Designing a minibinder against bacterial dTDP-4-dehydrorhamnose 3,5-epimerase

Target sequence: MKPGEPMTNDGTKDAQTVSPDGRMLHDLIEGVRVHEMSNIITRNGVTTEIVRPEWDIGRLAIQHMIHVSLHAHAISAWHCHHLQTDRIFVTEGTLRVVLFDDREGSSTRGKVNVLHLSRMRPSTLLIPPFVWHGIQNIENRTSGFINFFDYAYCYENPDEWRLPADTDAIPYRFSRN

Starting binder sequence: SFEEQQAGLVALGKASPELKAHFDEKLVEAFGIPPDEKNEATFRKHRRDIRLILAALQARARS

Co-folded model of the target and the binder:
Amino acid sequence: MKPGEPMTNDGTKDAQTVSPDGRMLHDLIEGVRVHEMSNIITRNGVTTEIVRPEWDIGRLAIQHMIHVSLHAHAISAWHCHHLQTDRIFVTEGTLRVVLFDDREGSSTRGKVNVLHLSRMRPSTLLIPPFVWHGIQNIENRTSGFINFFDYAYCYENPDEWRLPADTDAIPYRFSRN
Amino acid sequence: SFEEQQAGLVALGKASPELKAHFDEKLVEAFGIPPDEKNEATFRKHRRDIRLILAALQARARS
Repeated sequence: MKPGEPMTNDGTKDAQTVSPDGRMLHDLIEGVRVHEMSNIITRNGVTTEIVRPEWDIGRLAIQHMIHVSLHAHAISAWHCHHLQTDRIFVTEGTLRVVLFDDREGSSTRGKVNVLHLSRMRPSTLLIPPFVWHGIQNIENRTSGFINFFDYAYCYENPDEWRLPADTDAIPYRFSRN
Repeated sequence: SFEEQQAGLVALGKASPELKAHFDEKLVEAFGIPPDEKNEATFRKHRRDIRLILAALQARARS
């Protein structure tokens, strides 16, 4: 476009992302779950329930739990598990979680989800096996999350598969905001 | 093949009934396959991933 000319492109109209009653609208990969909960404000702090056995995401065992801290803008991608179902709760900051469905026979095969998770609107994300996932800290400070999963890490034969963050096998490119 | 997968499931059940029960759970979690739809057509549709789940469970049964 030459300087001084009127724009001839109206841009891209945003899709609706929130319902009128404030619920987030998700078009999720089959089997991915986002369980939202409330921050409970008390006289001495904030309590947030992460998982309960009566929730649909709570039926799976918790056999191993880790906390991960990510440096400012760091990218941890791409990860995939063949047995392990991940449940992720962001403990600090804001994380962009990107999911890619390469499951044979899936109704959402080829779909990408881009989710933003934060303590400001807390949720627990369930990622089933064979769904690729990558996590980016989009803040200029440390962010962190808990991952609790239903099979303990096996040191001798890890259930962990990887692709480079910049792979062309997944139709998503990580970028700074 | 389907026959190999069924033999593998029988062997898994003998080695670890608990891990065999987990196989059924993983079919639901990963693919939305309920227990009454565990048949040859469904196994063929998900053959690669079912093979990988079974291999992973068998490895855990040996450790």

The site is made of target loops. Binder helices 2 and 3 cover a largely hydrophobic patch formed by the target's Leu83, Pro129, Phe130 and Tyr151, bordered by Thr85, Asp150 and the backbone from Asp102 to Gly105. All structures and binding effects here are model predictions, and experiments might show something different.

Each mutant is built on and compared with the parent sequence, the best design up to that point. Changed residues always belong to the binder, and their contact partners to the target.

Q: Glu29 touches target Leu60 and hydrogen-bonds to Thr85 near Asp150, while Leu52 rests against His82 and Phe130. What do E29R and L52M do?

A: Predicted binding is weaker, with no reliable placement of the binder. Removing a negative charge near Asp150 might seem helpful, but any benefit appears to be outweighed.

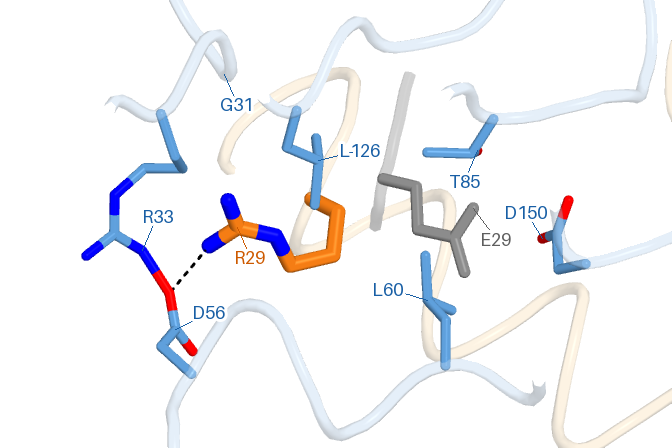
E29R is shown with the old side chain gray, the new one orange, and target residues including Leu60, Thr85 and Asp150 blue. Throughout, dashed lines are the polar contacts of just the one model drawn; the text follows the consensus of the predictions, so the two can differ.

Q: His22 hydrogen-bonds to target Tyr151, and Leu57 touches Leu83 and Tyr151. How do H22L and L57F fare?

A: The mutant is inferior by the score, and its contacts are uncertain. Leucine cannot supply histidine's hydrogen bond, and phenylalanine may crowd the patch.

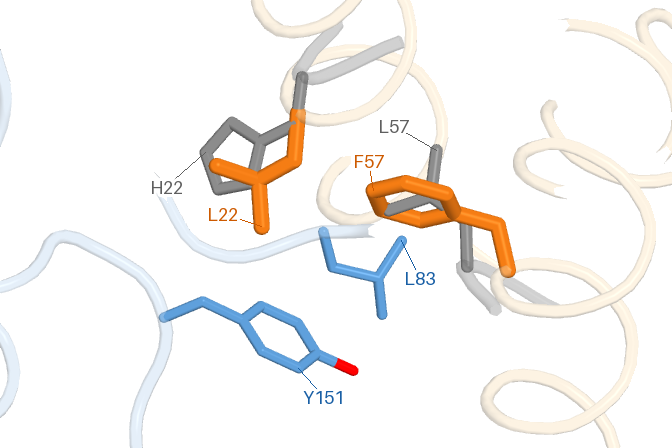
H22L and L57F appear beside target Leu83 and Tyr151.

Q: What if L52D and L57A replace the leucines covering target His82, Phe130, Leu83 and Tyr151?

A: The pair is predicted to destabilize the complex greatly. No dependable arrangement emerges, but putting a charge against a nonpolar surface while shortening a nearby side chain probably undermines hydrophobic packing.

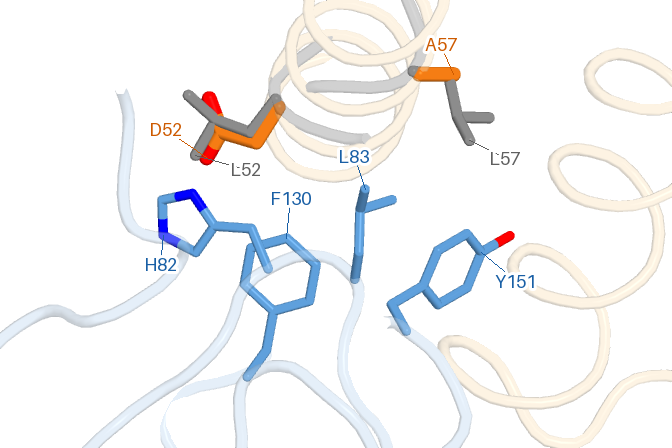
L52D and L57A are overlaid on the parent pose near target His82, Leu83, Phe130 and Tyr151.

Q: Arg48 hydrogen-bonds to target Asp102 and Glu104, while Arg60 lies against Leu83 and Tyr151 and bonds to the Ala152 backbone. What follows from R48F and R60I?

A: Predicted binding is much weaker, and the geometry is unresolved. Neither new side chain can donate hydrogen bonds to the target backbone, a plausible cost.

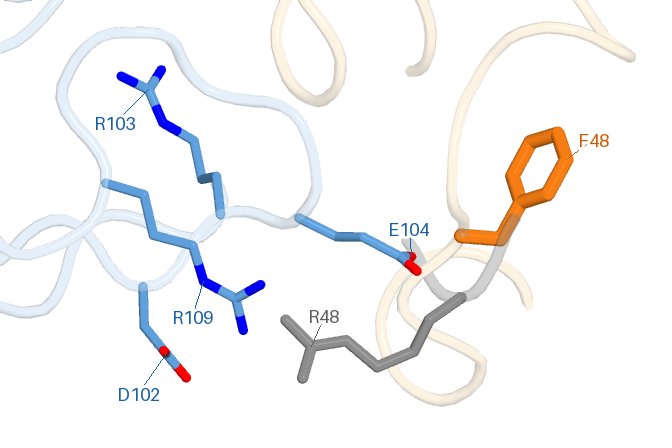
R48F is overlaid on the parent pose near target Asp102, Arg103, Glu104 and Arg109.

Q: How does E29R, at the contact with target Leu60 and Thr85, combine with R60H, at the bond to Ala152?

A: This mutant is inferior by the score and cannot be placed with certainty. Histidine may be too short to reach the backbone as arginine does, though either change could be responsible.

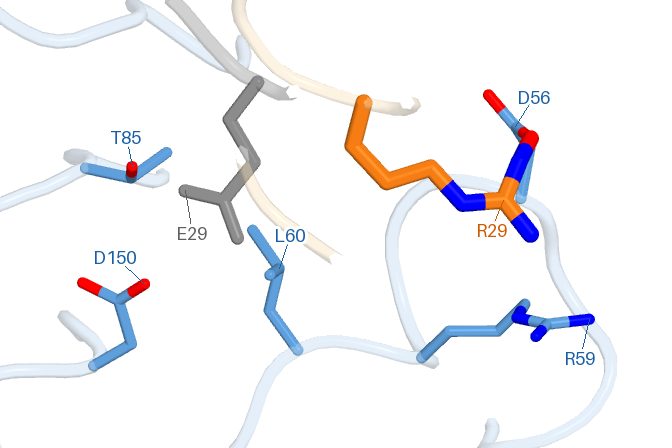
E29R is shown among target Asp56, Arg59, Leu60, Thr85 and Asp150.

Q: And if those same contacts are altered by E29P and R60H?

A: The changes are predicted to destabilize the complex, leaving its arrangement unclear. Proline lacks glutamate's hydrogen-bonding group and may also distort helix 2.

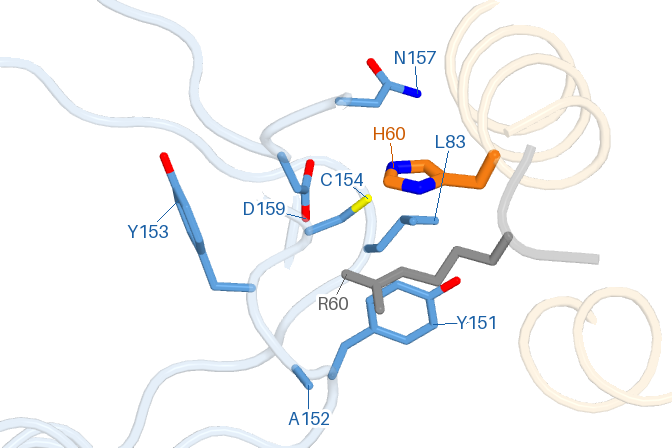
R60H is shown near target Leu83, Tyr151 and Ala152.

Q: Ile53 sits against target Phe130, and Ala59 only grazes Asn157. What comes of I53M and A59F?

A: Predicted binding is much stronger, and this mutant becomes the parent sequence. Met53 keeps the Phe130 contact, while Phe59 lies against Cys154 and Asn157. The ring probably extends the buried surface, and flexible methionine may fit Phe130 more comfortably, but their contributions cannot be separated.

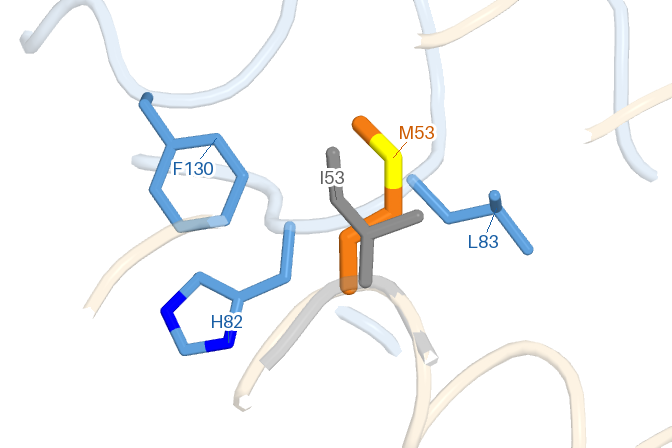
I53M is shown with target His82, Leu83 and Phe130.

Q: Ala30 touches target Pro129 and bonds through its backbone to Arg103, while Lys45 shares a backbone hydrogen bond with Gly105. What do A30L and K45H do?

A: The mutant is far inferior by the score, with no trustworthy pose. One possibility is that position 30 lies too close to the target to hold leucine.

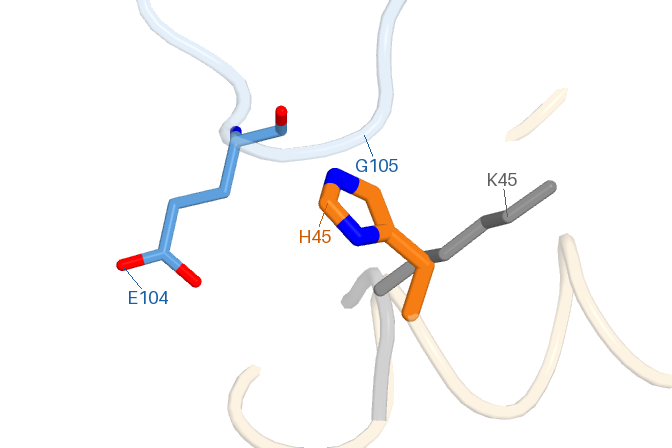
K45H is overlaid on the parent pose beside target Glu104 and Gly105.

Q: Leu57 contacts target Leu83 and Tyr151, and Phe59 contacts Cys154 and Asn157. What about L57M and F59Y?

A: Predicted binding is much weaker. Both changes are chemically modest, and there are no reliable contacts to explain so large a loss.

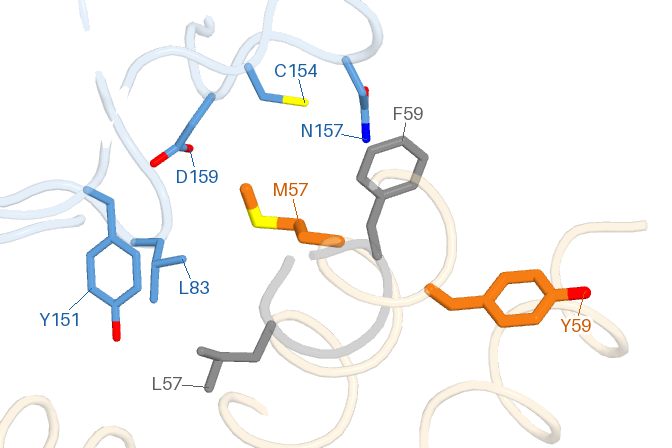
L57M and F59Y are overlaid on the parent pose near target Leu83, Tyr151, Cys154 and Asn157.

Q: What happens when A30I replaces the alanine against target Pro129, and F59T the ring against Cys154 and Asn157?

A: Together they are predicted to destabilize the complex greatly, and the binder's position is uncertain. Isoleucine may overfill position 30, as leucine might, while threonine offers less surface than phenylalanine.

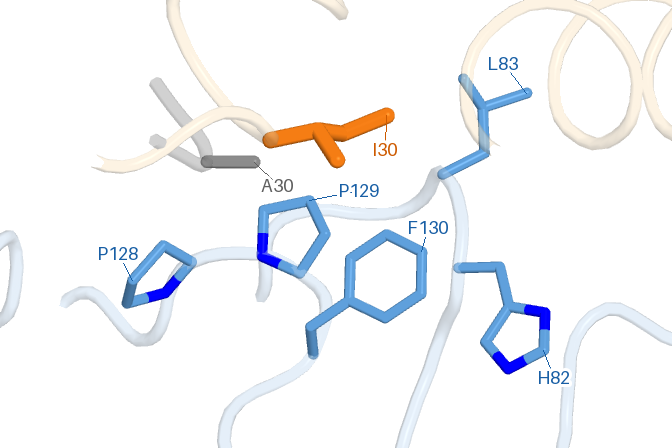
A30I is overlaid on the parent pose near target Pro128, Pro129 and Phe130.

Q: In this parent sequence, Glu29 touches target Leu60 and Thr85, and Arg60 touches Tyr151 and bonds to Ala152. How do E29T and R60V compare?

A: They are far inferior by the score. Thr29 retains only Leu60, and Val60 makes no lasting contact. Both side chains seem too short to reach all the former partners.

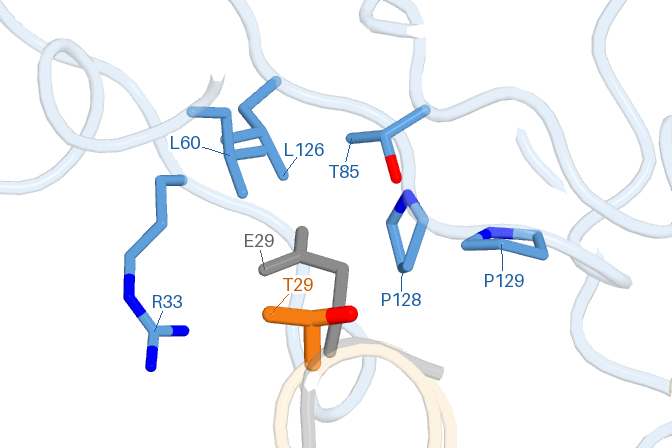
E29T is shown near target Leu60, Thr85 and Pro129.

Q: E29Y puts a ring at the contact with target Leu60 and Thr85, and M53H puts one at the contact with Phe130. What results?

A: Predicted binding is much weaker, without a well-defined pose. Polar histidine may be a poorer partner for Phe130 than methionine or isoleucine, and tyrosine may add its own cost.

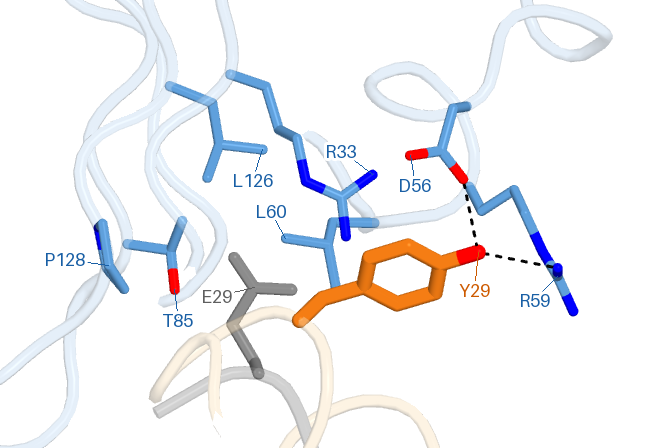
E29Y is shown near target Leu60, Thr85 and Leu126.

Q: His46 leans on target Gly105, and Met53 on Phe130. What is the effect of H46N and M53Y?

A: The pair is predicted to destabilize the complex severely. The new contacts are unknown, though position 53 may accommodate an aliphatic chain more readily than a rigid ring.

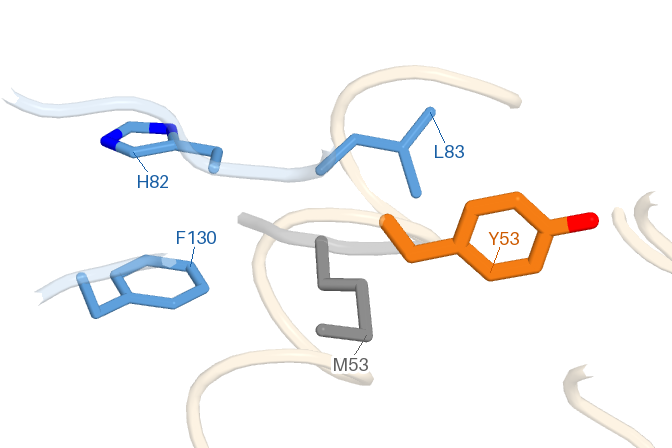
M53Y is overlaid on the parent pose with target His82, Leu83 and Phe130.

Q: Phe31 meets target Phe130, and Leu57 meets Leu83 and Tyr151. Where do F31Y and L57F lead?

A: The mutant is far inferior by the score and has no settled placement. Burying the added hydroxyl could be costly, as could the extra bulk at 57.

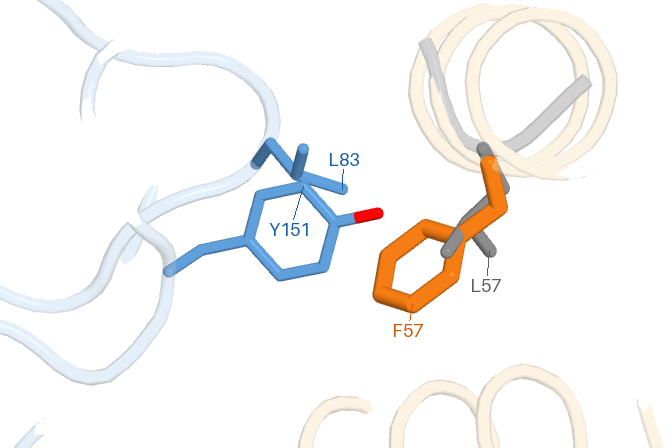
L57F is shown beside target Leu83 and Tyr151.

Q: Lys26 forms a salt bridge with target Asp150 and hydrogen-bonds to Thr85 and the Leu83 backbone. Like Leu57, it also touches Leu83 and Tyr151. What do K26Y and L57Y bring?

A: Predicted binding is much weaker, and the pose is doubtful. Tyrosine cannot replace lysine's charge, and two large rings may compete for room.

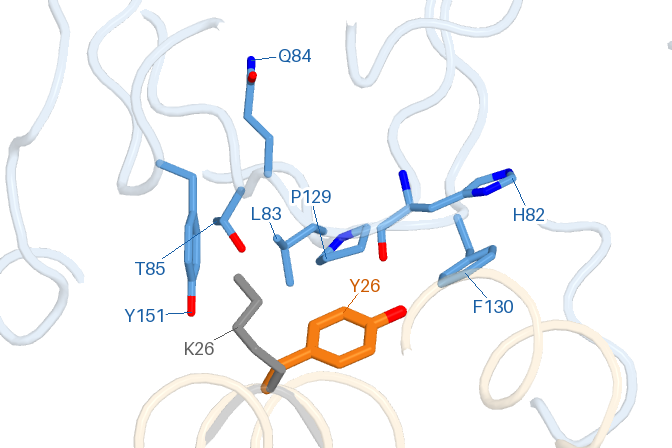
K26Y is overlaid on the parent pose near target Leu83, Thr85 and Tyr151.

Q: Lys45 adjoins target Gly105, and Asp49 touches Phe130. How do K45Y and D49W perform?

A: They are predicted to destabilize the complex greatly. With no credible pose to inspect, crowding against the target loops is only a possible explanation.

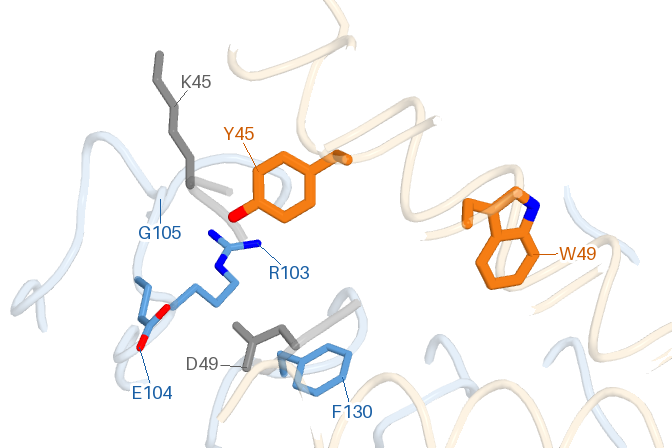
K45Y and D49W are overlaid on the parent pose near target Glu104, Gly105 and Phe130.

Q: What if K26R alters the lysine paired with target Asp150, while E29K reverses the charge beside Leu60 and Thr85?

A: The result is far inferior by the score. Arg26 keeps the salt bridge, the Leu83 backbone bond and the Tyr151 contact, while Lys29 trades its old partners for a salt bridge with target Asp56. Both lose Thr85, which may matter more than the new charge pair.

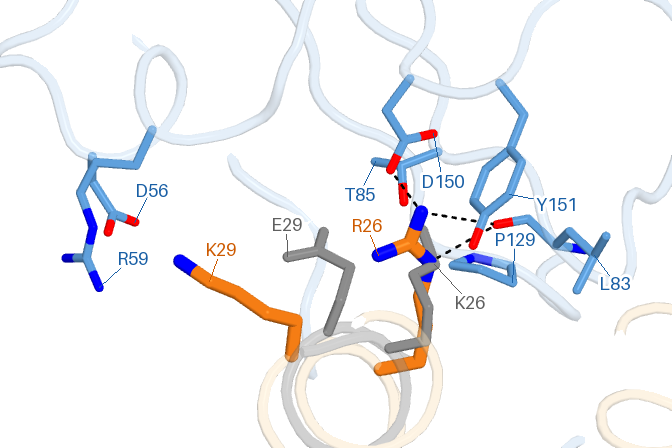
K26R and E29K are shown with target Asp56, Leu83, Thr85, Asp150 and Tyr151.

Q: With Glu29 against target Leu60 and Thr85, and Lys45 bonded to Gly105, what do E29A and K45R do?

A: Predicted binding is much weaker, and the binder shifts. Ala29 keeps only Leu60, while Arg45 just brushes Glu104 and Gly105. Loosening both contacts may let the helices slide.

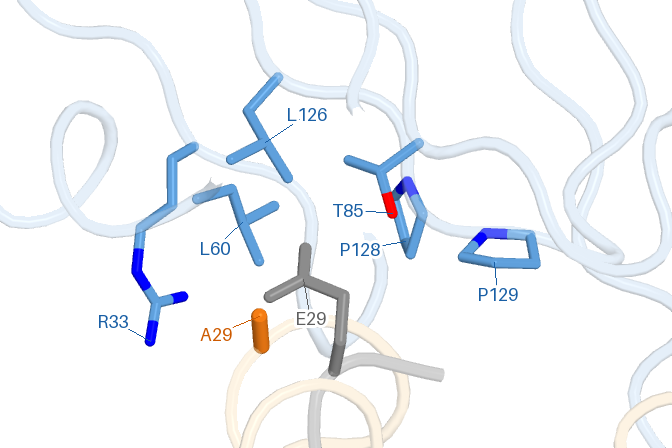
E29A is shown near target Leu60, Thr85 and Pro129.

Q: Neither Gln5 in helix 1 nor Arg44 in helix 3 consistently touches the target. What about Q5I and R44Q?

A: The mutant is superior by the score, and both changes are kept. Neither new residue makes a persistent contact, so the contacts do not explain the gain. An effect on the binder's own fold is possible.

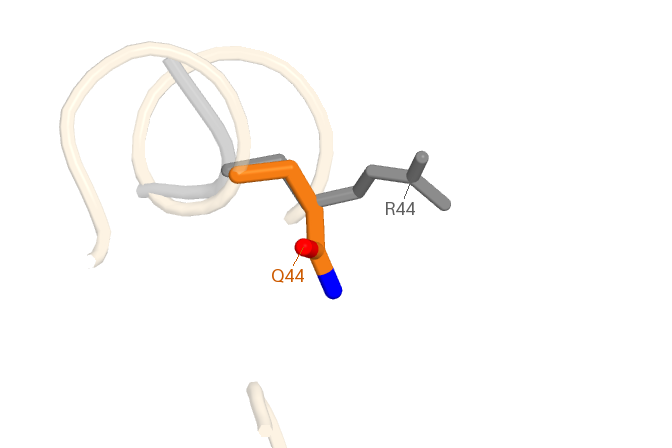
R44Q is shown with no target residue near enough to draw.

The best design overall carries Q5I, R44Q, I53M and A59F. Its interface is modelled with confidence, and its predicted binding is much stronger than that of the starting design.

Final binder sequence: SFEEIQAGLVALGKASPELKAHFDEKLVEAFGIPPDEKNEATFQKHRRDIRLMLAALQFRARS

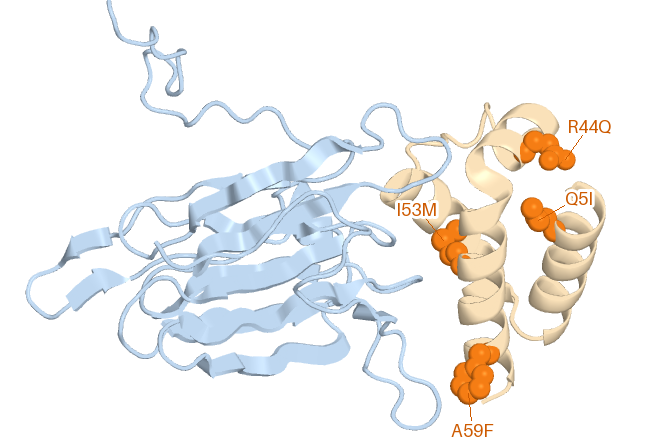
The final complex is shown with the target pale blue, the binder pale orange, and side chains that differ from the start as orange spheres.

The predictions favor a hydrophobic center, with binder Phe31, Leu52 and Met53 around target Phe130, and binder Ala56 and Leu57 against target Leu83. They also favor a small Ala30 beside target Pro129 and an aromatic Phe59 reaching target Cys154 and Asn157.

Around that center, they favor long polar side chains on the binder: Lys26 for target Asp150, Thr85 and Leu83, Glu29 for Thr85 despite the nearby negative charge, and Arg48 and Arg60 for the backbones of Asp102 and Ala152. Because the changes come in pairs, each preference is an inference. With that caution, the predictions argue against replacing binder Lys26 or Glu29, shortening Arg60, enlarging Ala30, charging position 52, or placing rings at 53 and 57.